The target is a DUF424 domain-containing protein from Archaea, and the sequence used here may be just one domain of it.

Target sequence: MVLIKIHKAYREIVAVCDPELIGKKFEEGKRQLEVNEQFFKGKEMDEEEAIELLKEKFVDDACFNFVGENAVKVGIKAGLIDEKEGIMKIQGIPYALYLI

The binder is a nanobody of 125 residues, starting from: EVQLVESGGGLVQPGGSLRLSCAASGVTSSDNAMGWFRQAPGKGREFVATHSTIGGSVRTNYADSVKGRFTISRDNAGNSVYLQMNSLRAEDTAVYYCLFQGPSDGGGNIINDYWGQGTQVTVSS

Structure prediction before any mutation:
Amino acid sequence: MVLIKIHKAYREIVAVCDPELIGKKFEEGKRQLEVNEQFFKGKEMDEEEAIELLKEKFVDDACFNFVGENAVKVGIKAGLIDEKEGIMKIQGIPYALYLI
Amino acid sequence: EVQLVESGGGLVQPGGSLRLSCAASGVTSSDNAMGWFRQAPGKGREFVATHSTIGGSVRTNYADSVKGRFTISRDNAGNSVYLQMNSLRAEDTAVYYCLFQGPSDGGGNIINDYWGQGTQVTVSS
């Protein structure tokens, strides 16, 4: 299960996170990862629903922010994350971005 | 706080070239995108080109109207982005805005859009 929230800007921004990470902060040197509730707390979806939504939003040129193991797994399966070079980690938490 | 300063605009004849620059300050993450949008009089702001770096992987995107004529690039530090505009046409006349998209000074994971003040490009005989 993942949480998905869609934000409207010049392009849509799709925030995807593992539900248990909401509100947590992680730091490593100058890098920070805050799973901000206002940005990430969206609709709960299973893996299959999430993959289909992400593929639809990719065709619409959305941007994506993935935080957590399940979120990143969904992003890989949707073809948005390069499994070998597109995943970053901070304090053991994987995250990935797909920007404009 | 990310701040952006564009430069390099001007008046040029059709078929000419210009190179736009955008310098960013306040950037604390190497995972971000920088790029260019433009706005002609009486129209909305439209996408031109982006250069993104995520986990060391680089991706560029261009609007169909500029492919083959414009090239986006970035300096080694990633704090400045450039747009080389060749074979300029009258329809390229617009204010060109630099965009920074991504995490900044502490948000880590929150994607924000930051815009420059704009630089005028005028293509006229």

Numbering runs sequentially along each chain, with no antibody scheme. The site spans several strands and nearby loops, including the target's hydrophobic end, L97 to I100. At the start, all three binder CDRs and part of the framework gather around that end, while CDR3 also reaches target L33, E34 and N65.

All structures and binding outcomes here come from computation, not experiment. Each design is made from, and compared with, the best one so far, called the template.

Problem: Would S52V+P103R leave the nanobody binding the target any differently from the template?

Solution: Yes, more weakly, by prediction. In the template, binder S52 in CDR2 has no steady target contact, and P103 in CDR3 only grazes target L97. The variant cannot be placed confidently on the target, and the old contacts do little to explain why. Losing proline's rigidity may unsettle CDR3.

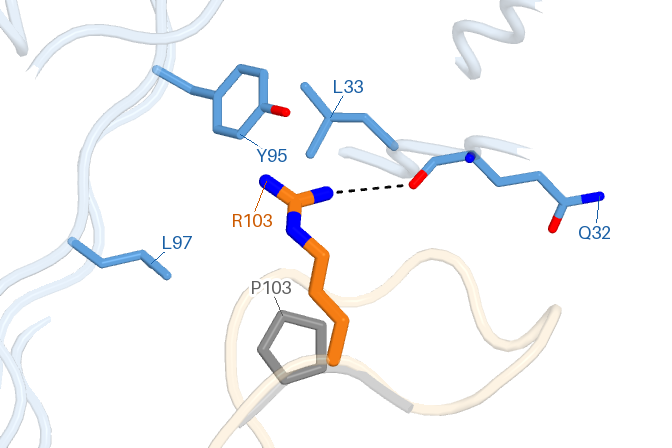
P103R with target Q32, L33, Y95 and L97; in close-ups the old side chain is gray, the new one orange and target residues blue. Here and below, any dashes link polar atoms that lie close in one sampled model; the text counts only contacts that most of the models share.

Problem: Gain, loss or no change from D31V+T50I+R59N?

Solution: A predicted loss. Binder D31 in CDR1 rests against target M88. In CDR2, T50 and R59 hydrogen-bond to the backbone of target I100 and L99, respectively. No reliable pose emerges after the edits. Isoleucine lacks threonine's hydroxyl and asparagine lacks arginine's reach, so those bonds may be lost, though no edit can be singled out.

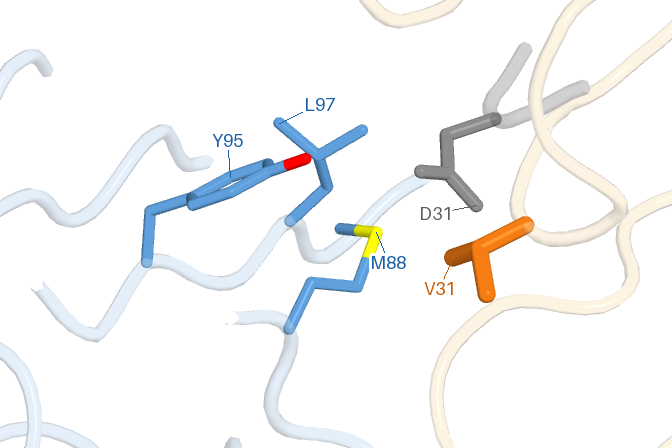
D31V with target M88, Y95 and L97.

Problem: Would G55P+G102R be a gain or a loss for binding?

Solution: A predicted gain, and this becomes the template. In CDR2, binder G55 brushes target M88, whereas P55 brushes E85 and G86. CDR3 position 102 has no steady contact before or after. The pose shifts: framework F37 and F47 now pack against target R11, and binder R59 hydrogen-bonds to target Y98. Meanwhile, binder I54, N109 and I110 lose their packing with target L97, F40 and F39, respectively. Proline may stiffen CDR2 in a useful shape, but its effect is not isolated.

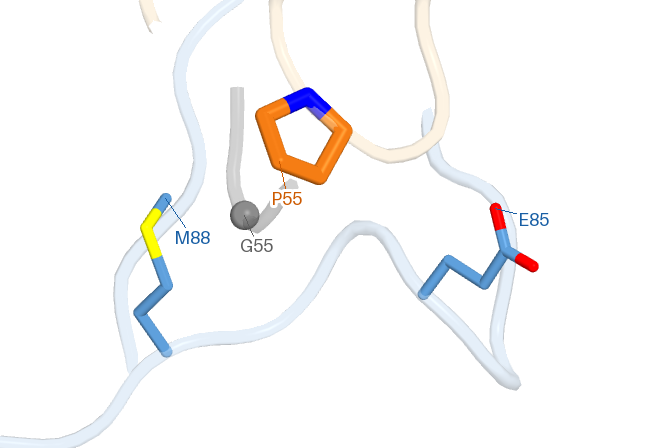
G55P with target E85 and M88.

Problem: What is the effect of T50V+I54V+N109L on binding?

Solution: Very unfavourable: predicted binding suffers greatly. Binder T50 and I54 lie against target I100 and L99. N109 in CDR3 hydrogen-bonds with target Q32, E34 and N65 while touching L33 and Y95. The variant has no trustworthy pose. Leucine cannot make asparagine's side-chain bond to the target E34 backbone, which may contribute alongside the CDR2 changes.

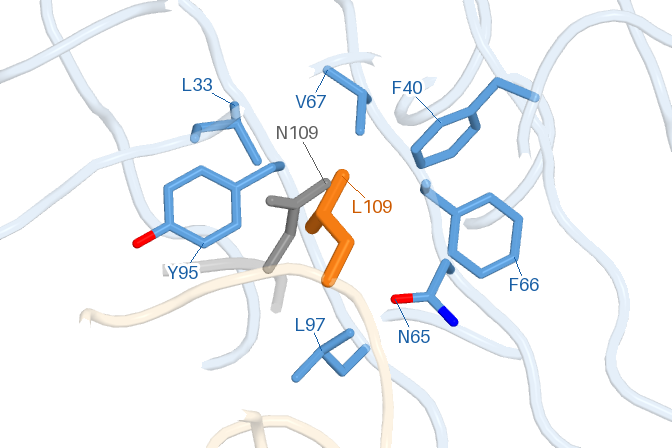
N109L with target L33, F40, N65, F66, V67, Y95 and L97.

Problem: Would R102G+D105E make binding any different from the template's?

Solution: Yes, it is predicted to be stronger, and both edits carry forward. Binder position 102 returns to glycine, still without a steady contact, and E105 skims target K30 just as D105 does. Elsewhere, binder I54 regains target L97 and binder F37 leaves target R11. These small changes do not clearly explain the gain. The template now differs from the start by G55P+D105E.

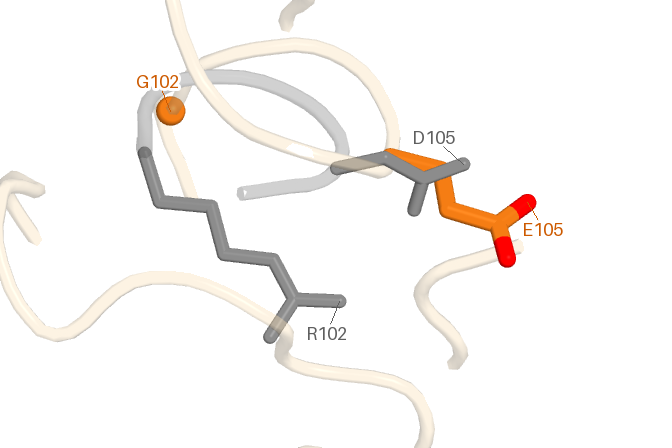
D105E and R102G, with no target residue close enough to be drawn.

Problem: Gain, loss or no change from A33D+G106W?

Solution: A large predicted loss. Binder A33 in CDR1 sits against target L99, and G106 in CDR3 lightly touches target K30 and R31. No convincing complex is found for the variant. A charge beside leucine could be costly to bury, and tryptophan could crowd the loop.

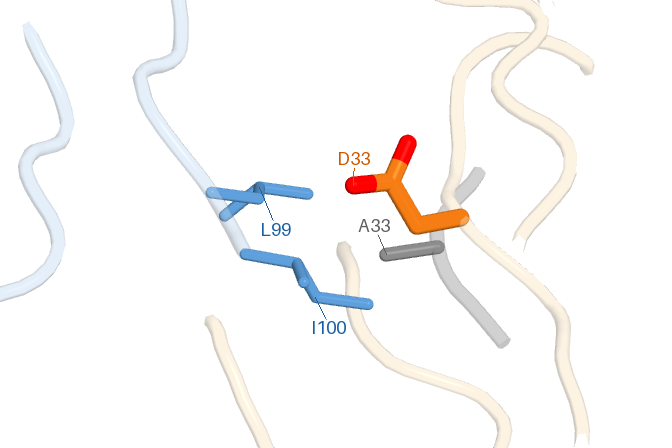
A33D with target L99 and I100.

Problem: Would S29F+G107S be a gain or a loss?

Solution: A large loss in predicted binding. Binder S29 in CDR1 has no steady partner, while F29 packs against target R31. In CDR3, however, G107's backbone hydrogen bond to the target Q32 backbone gives way to a faint touch from S107, and binder I54 loses target L97. The new aromatic contact apparently does not make up for these losses here.

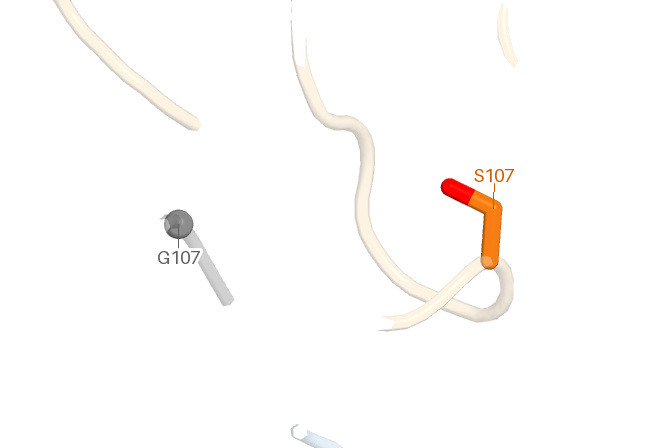
G107S, with the old binder laid onto the new pose and no target residue close enough to be drawn.

Problem: How does R59L+G107K affect binding?

Solution: Very unfavourably, as modelled. Binder R59 lies along target Y98 and hydrogen-bonds to the target L99 backbone, while binder G107 pairs with the backbone of target Q32. The variant's position is uncertain. Leucine cannot supply arginine's hydrogen bond, and lysine may alter the CDR3 backbone, so separate parts of the interface could suffer together.

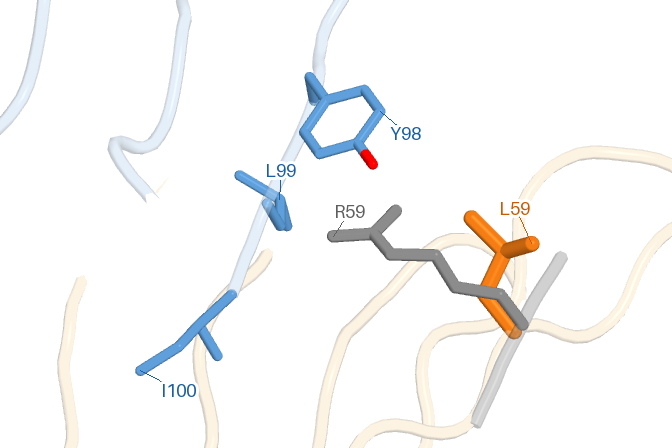
R59L with target Y98, L99 and I100, the variant laid onto the earlier design's pose.

Problem: Would the nanobody bind any differently with N32H+R59H+E105D?

Solution: Yes, far more weakly, by prediction. Binder N32 in CDR1 and E105 in CDR3 only graze target L99 and K30, whereas binder R59 engages target Y98 and L99 closely. Histidine may be too short to stand in for that arginine, but with combined edits and no dependable pose, this remains an inference.

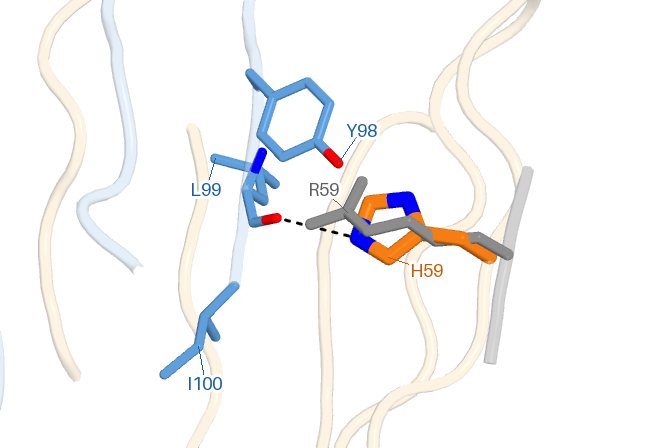
R59H with target Y98, L99 and I100.

Problem: Gain, loss or no change from Q101I+N109F?

Solution: A large computed loss. Binder Q101 in CDR3 hydrogen-bonds to target Y10 and the I100 backbone. Binder N109 bonds to the target E34 backbone while nestled among L33, V67 and Y95. The variant finds no clear pose. Both edits remove amides, suggesting that these largely hydrophobic surroundings still contain polar groups that need partners.

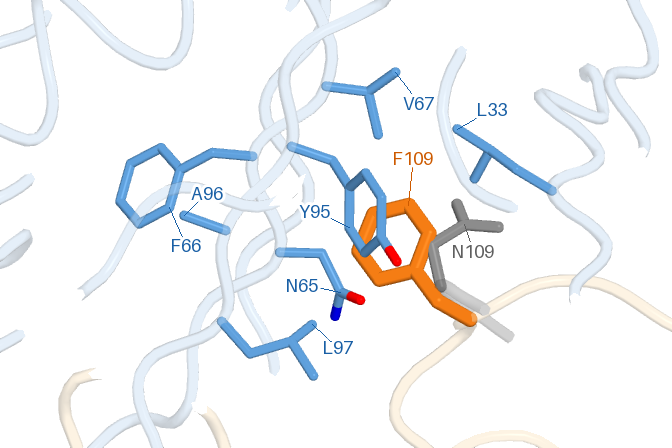
N109F with target L33, N65, F66, V67, Y95, A96 and L97.

Problem: Would L99F+G107S be a gain or a loss for binding?

Solution: A loss, predicted to be large. The binder's own L99, at the base of CDR3, fits against target Y10 and I100, and binder G107 bonds to target Q32. The edited nanobody cannot be positioned reliably. Phenylalanine may be too bulky for leucine's place, and serine may again disturb the backbone pairing.

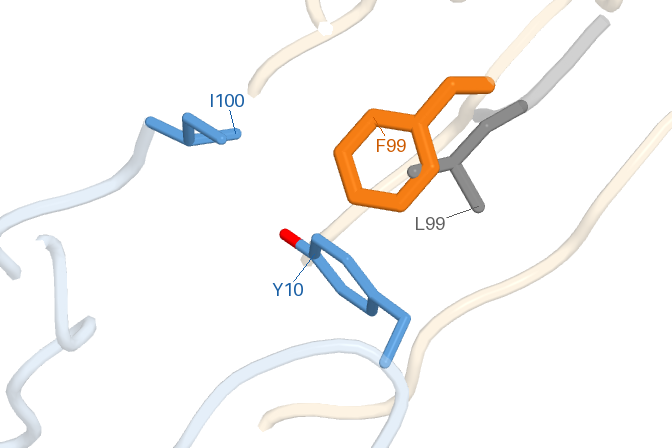
Binder L99F with target Y10 and I100.

Problem: What does L99A+G107R do to binding?

Solution: Predicted binding suffers badly. The same contacts with target Y10, I100 and Q32 are at stake, and again no credible pose results. Alanine could leave a hydrophobic gap, while arginine could distort the loop or repel target R31. Since both substitutions of binder L99 accompany an edit at 107, their own cost is unknown.

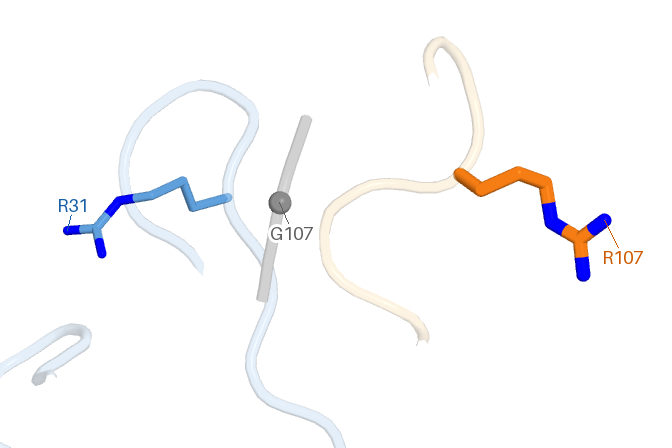
G107R with target R31, the variant laid onto the earlier design's pose.

Problem: Would S57D+G106V+G108R change how strongly the nanobody binds?

Solution: Yes, it is expected to bind far more weakly. Binder S57 in CDR2 skims target L97 and Y98, but in the shifted pose D57 lies near target E85, where like charges probably repel. In CDR3, V106 loses glycine's light contact with target K30 and R31, and R108 grazes only Q32. Binder I111 gains packing with target N65, but binder G107 and N109 lose their backbone bonds to target Q32, and binder I110 leaves target E34. The glycines may permit a loop shape that larger residues resist.

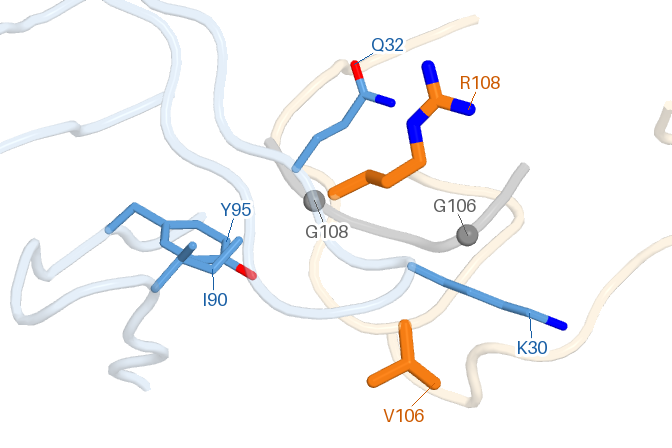
G108R and G106V with target K30, Q32, I90 and Y95.

Problem: Gain, loss or no change from G107E+G108N+I110E?

Solution: A large modelled loss. Binder E107 has no steady contact, N108 only brushes target Q32 and E34, and position 110 moves from target E34 to F39. The backbone bonds from binder 107 and 109 to target Q32 vanish, and binder L99 and Q101 lose their packing and hydrogen bond with target Y10. New packing against target C63, I13 and N65 seems too little to offset this CDR3 rearrangement.

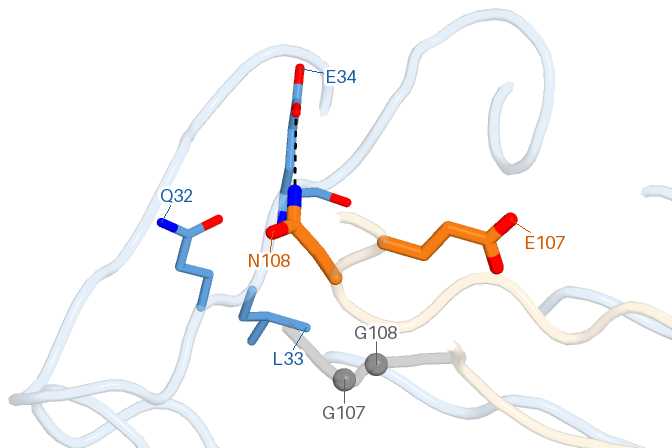
G108N and G107E with target Q32, L33 and E34, the old binder laid onto the new pose.

Problem: Would Q101A+N109F be a gain or a loss?

Solution: A large predicted loss. Alanine cannot reproduce binder Q101's hydrogen bonds to target Y10 and I100, nor phenylalanine the bond from binder N109 to target E34. No settled pose is found. A small residue at 101 thus fares poorly too, although the shared N109F could account for both results.

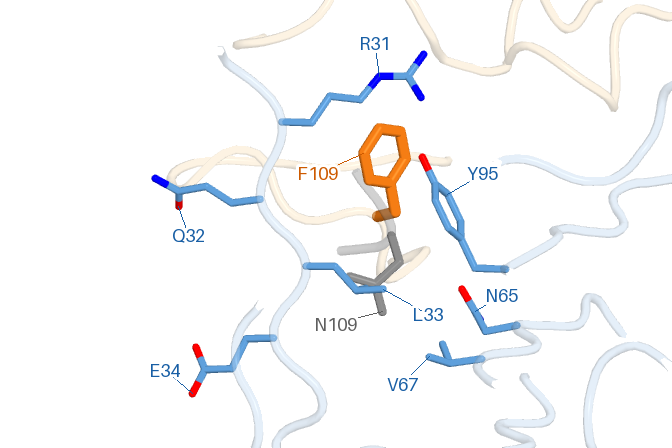
N109F with target R31, Q32, L33, E34, N65, V67 and Y95.

Problem: What is the effect of T50N+P55F?

Solution: Strongly unfavourable for predicted binding. In the template's CDR2, T50 touches target I100 and P55 rests on target M88. The variant gives no reliable structure to inspect. Asparagine may suit the isoleucine less well, and phenylalanine trades proline's backbone restraint for bulk that may not fit.

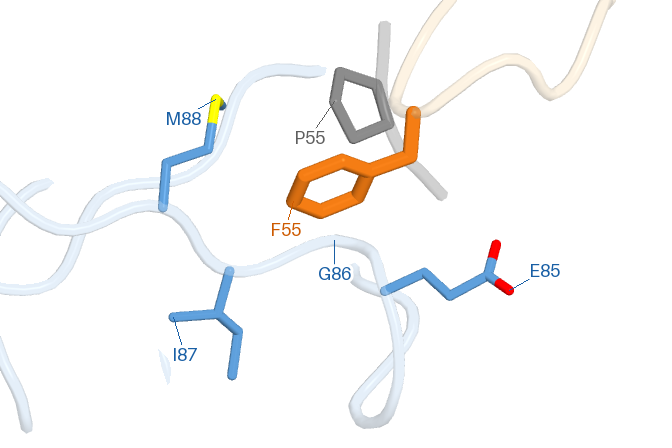
P55F with target E85, G86, I87 and M88, the variant laid onto the earlier design's pose.

Problem: Would G56R+G106A leave binding any different from the template's?

Solution: Yes, far weaker, as computed. Binder G56 in CDR2 lightly touches target D82, E85 and G86, and R56 packs against E85. Binder A106 keeps glycine's faint contact with target K30 and R31, while binder I54 gains target M88. Arginine beside an acidic loop looks attractive, so the contacts do not explain the loss. Either glycine may be needed for backbone shape.

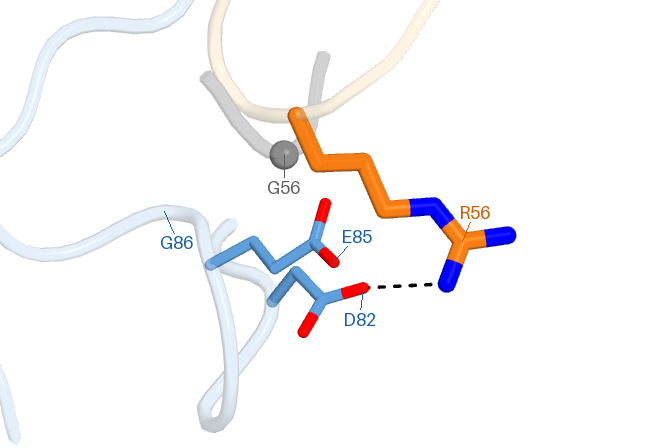
G56R with target D82, E85 and G86.

Problem: Gain, loss or no change from S29F+G107S+I110L?

Solution: A large predicted gain, and all three edits are kept. Where binder I110 lies against target E34, L110 settles among target L33, N65, Y95 and L97. Binder N109 gives up its packing with target L33 and its bonds to Q32 and E34, and binder S107 merely grazes Q32. Backbone pairing now runs from binder G108 to target E34. In CDR1, F29 packs against target K30 and R31, where serine has no steady contact, and binder D31 forms a salt bridge with target R31. Binder P103 also closes onto target L97.

S29F+G107S alone fares far worse on the same template, so I110L makes the difference in this background, though it is untested by itself. Leucine branches farther from the backbone than isoleucine, which may let it enter the hydrophobic patch previously occupied by binder N109.

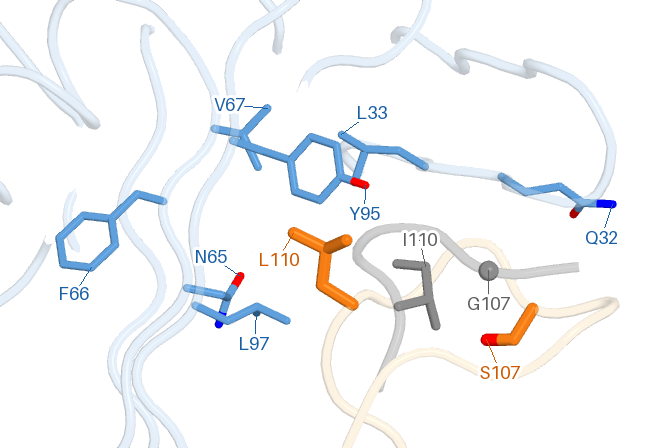
I110L and G107S with target Q32, L33, N65, F66, V67, Y95 and L97.

This last design is the best overall. It carries S29F+G55P+D105E+G107S+I110L, has a confidently modelled interface, and is predicted to bind far better than the start.

Final sequence: EVQLVESGGGLVQPGGSLRLSCAASGVTFSDNAMGWFRQAPGKGREFVATHSTIPGSVRTNYADSVKGRFTISRDNAGNSVYLQMNSLRAEDTAVYYCLFQGPSEGSGNLINDYWGQGTQVTVSS

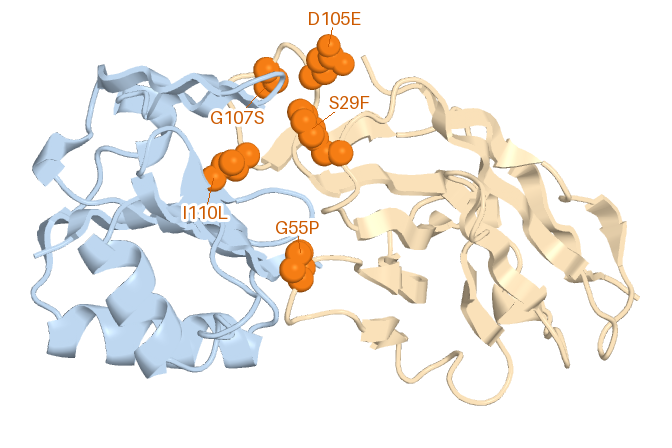
The whole final complex, with the target pale blue, the binder pale orange and side chains that differ from the start as orange spheres.

What, then, does this target want from a binder? The predictions favour hydrophobic cover for target L97 to I100, supplied by binder A33, F37, F47, I54 and I111, with hydrogen-bond donors at T50, R59 and Q101 to meet that segment's backbone. Target Y10 is surrounded by binder F37, L99 and W115 and bonded by Q101 and D113. They also favour leucine at binder 110 for the patch around target L33 and Y95, together with G108 pairing to the target E34 backbone, an aromatic residue at binder 29 against target K30 and R31, and an acid at binder 31 for the salt bridge.

The predictions disfavour designs that replace those donors, put acids beside target L99 or E85, or add side chains at binder glycines 56, 106 and 108, although all this evidence comes from combined edits. Giving up the backbone pairing with target Q32 accompanies a predicted gain only when CDR3 finds both a new backbone partner and new hydrophobic packing.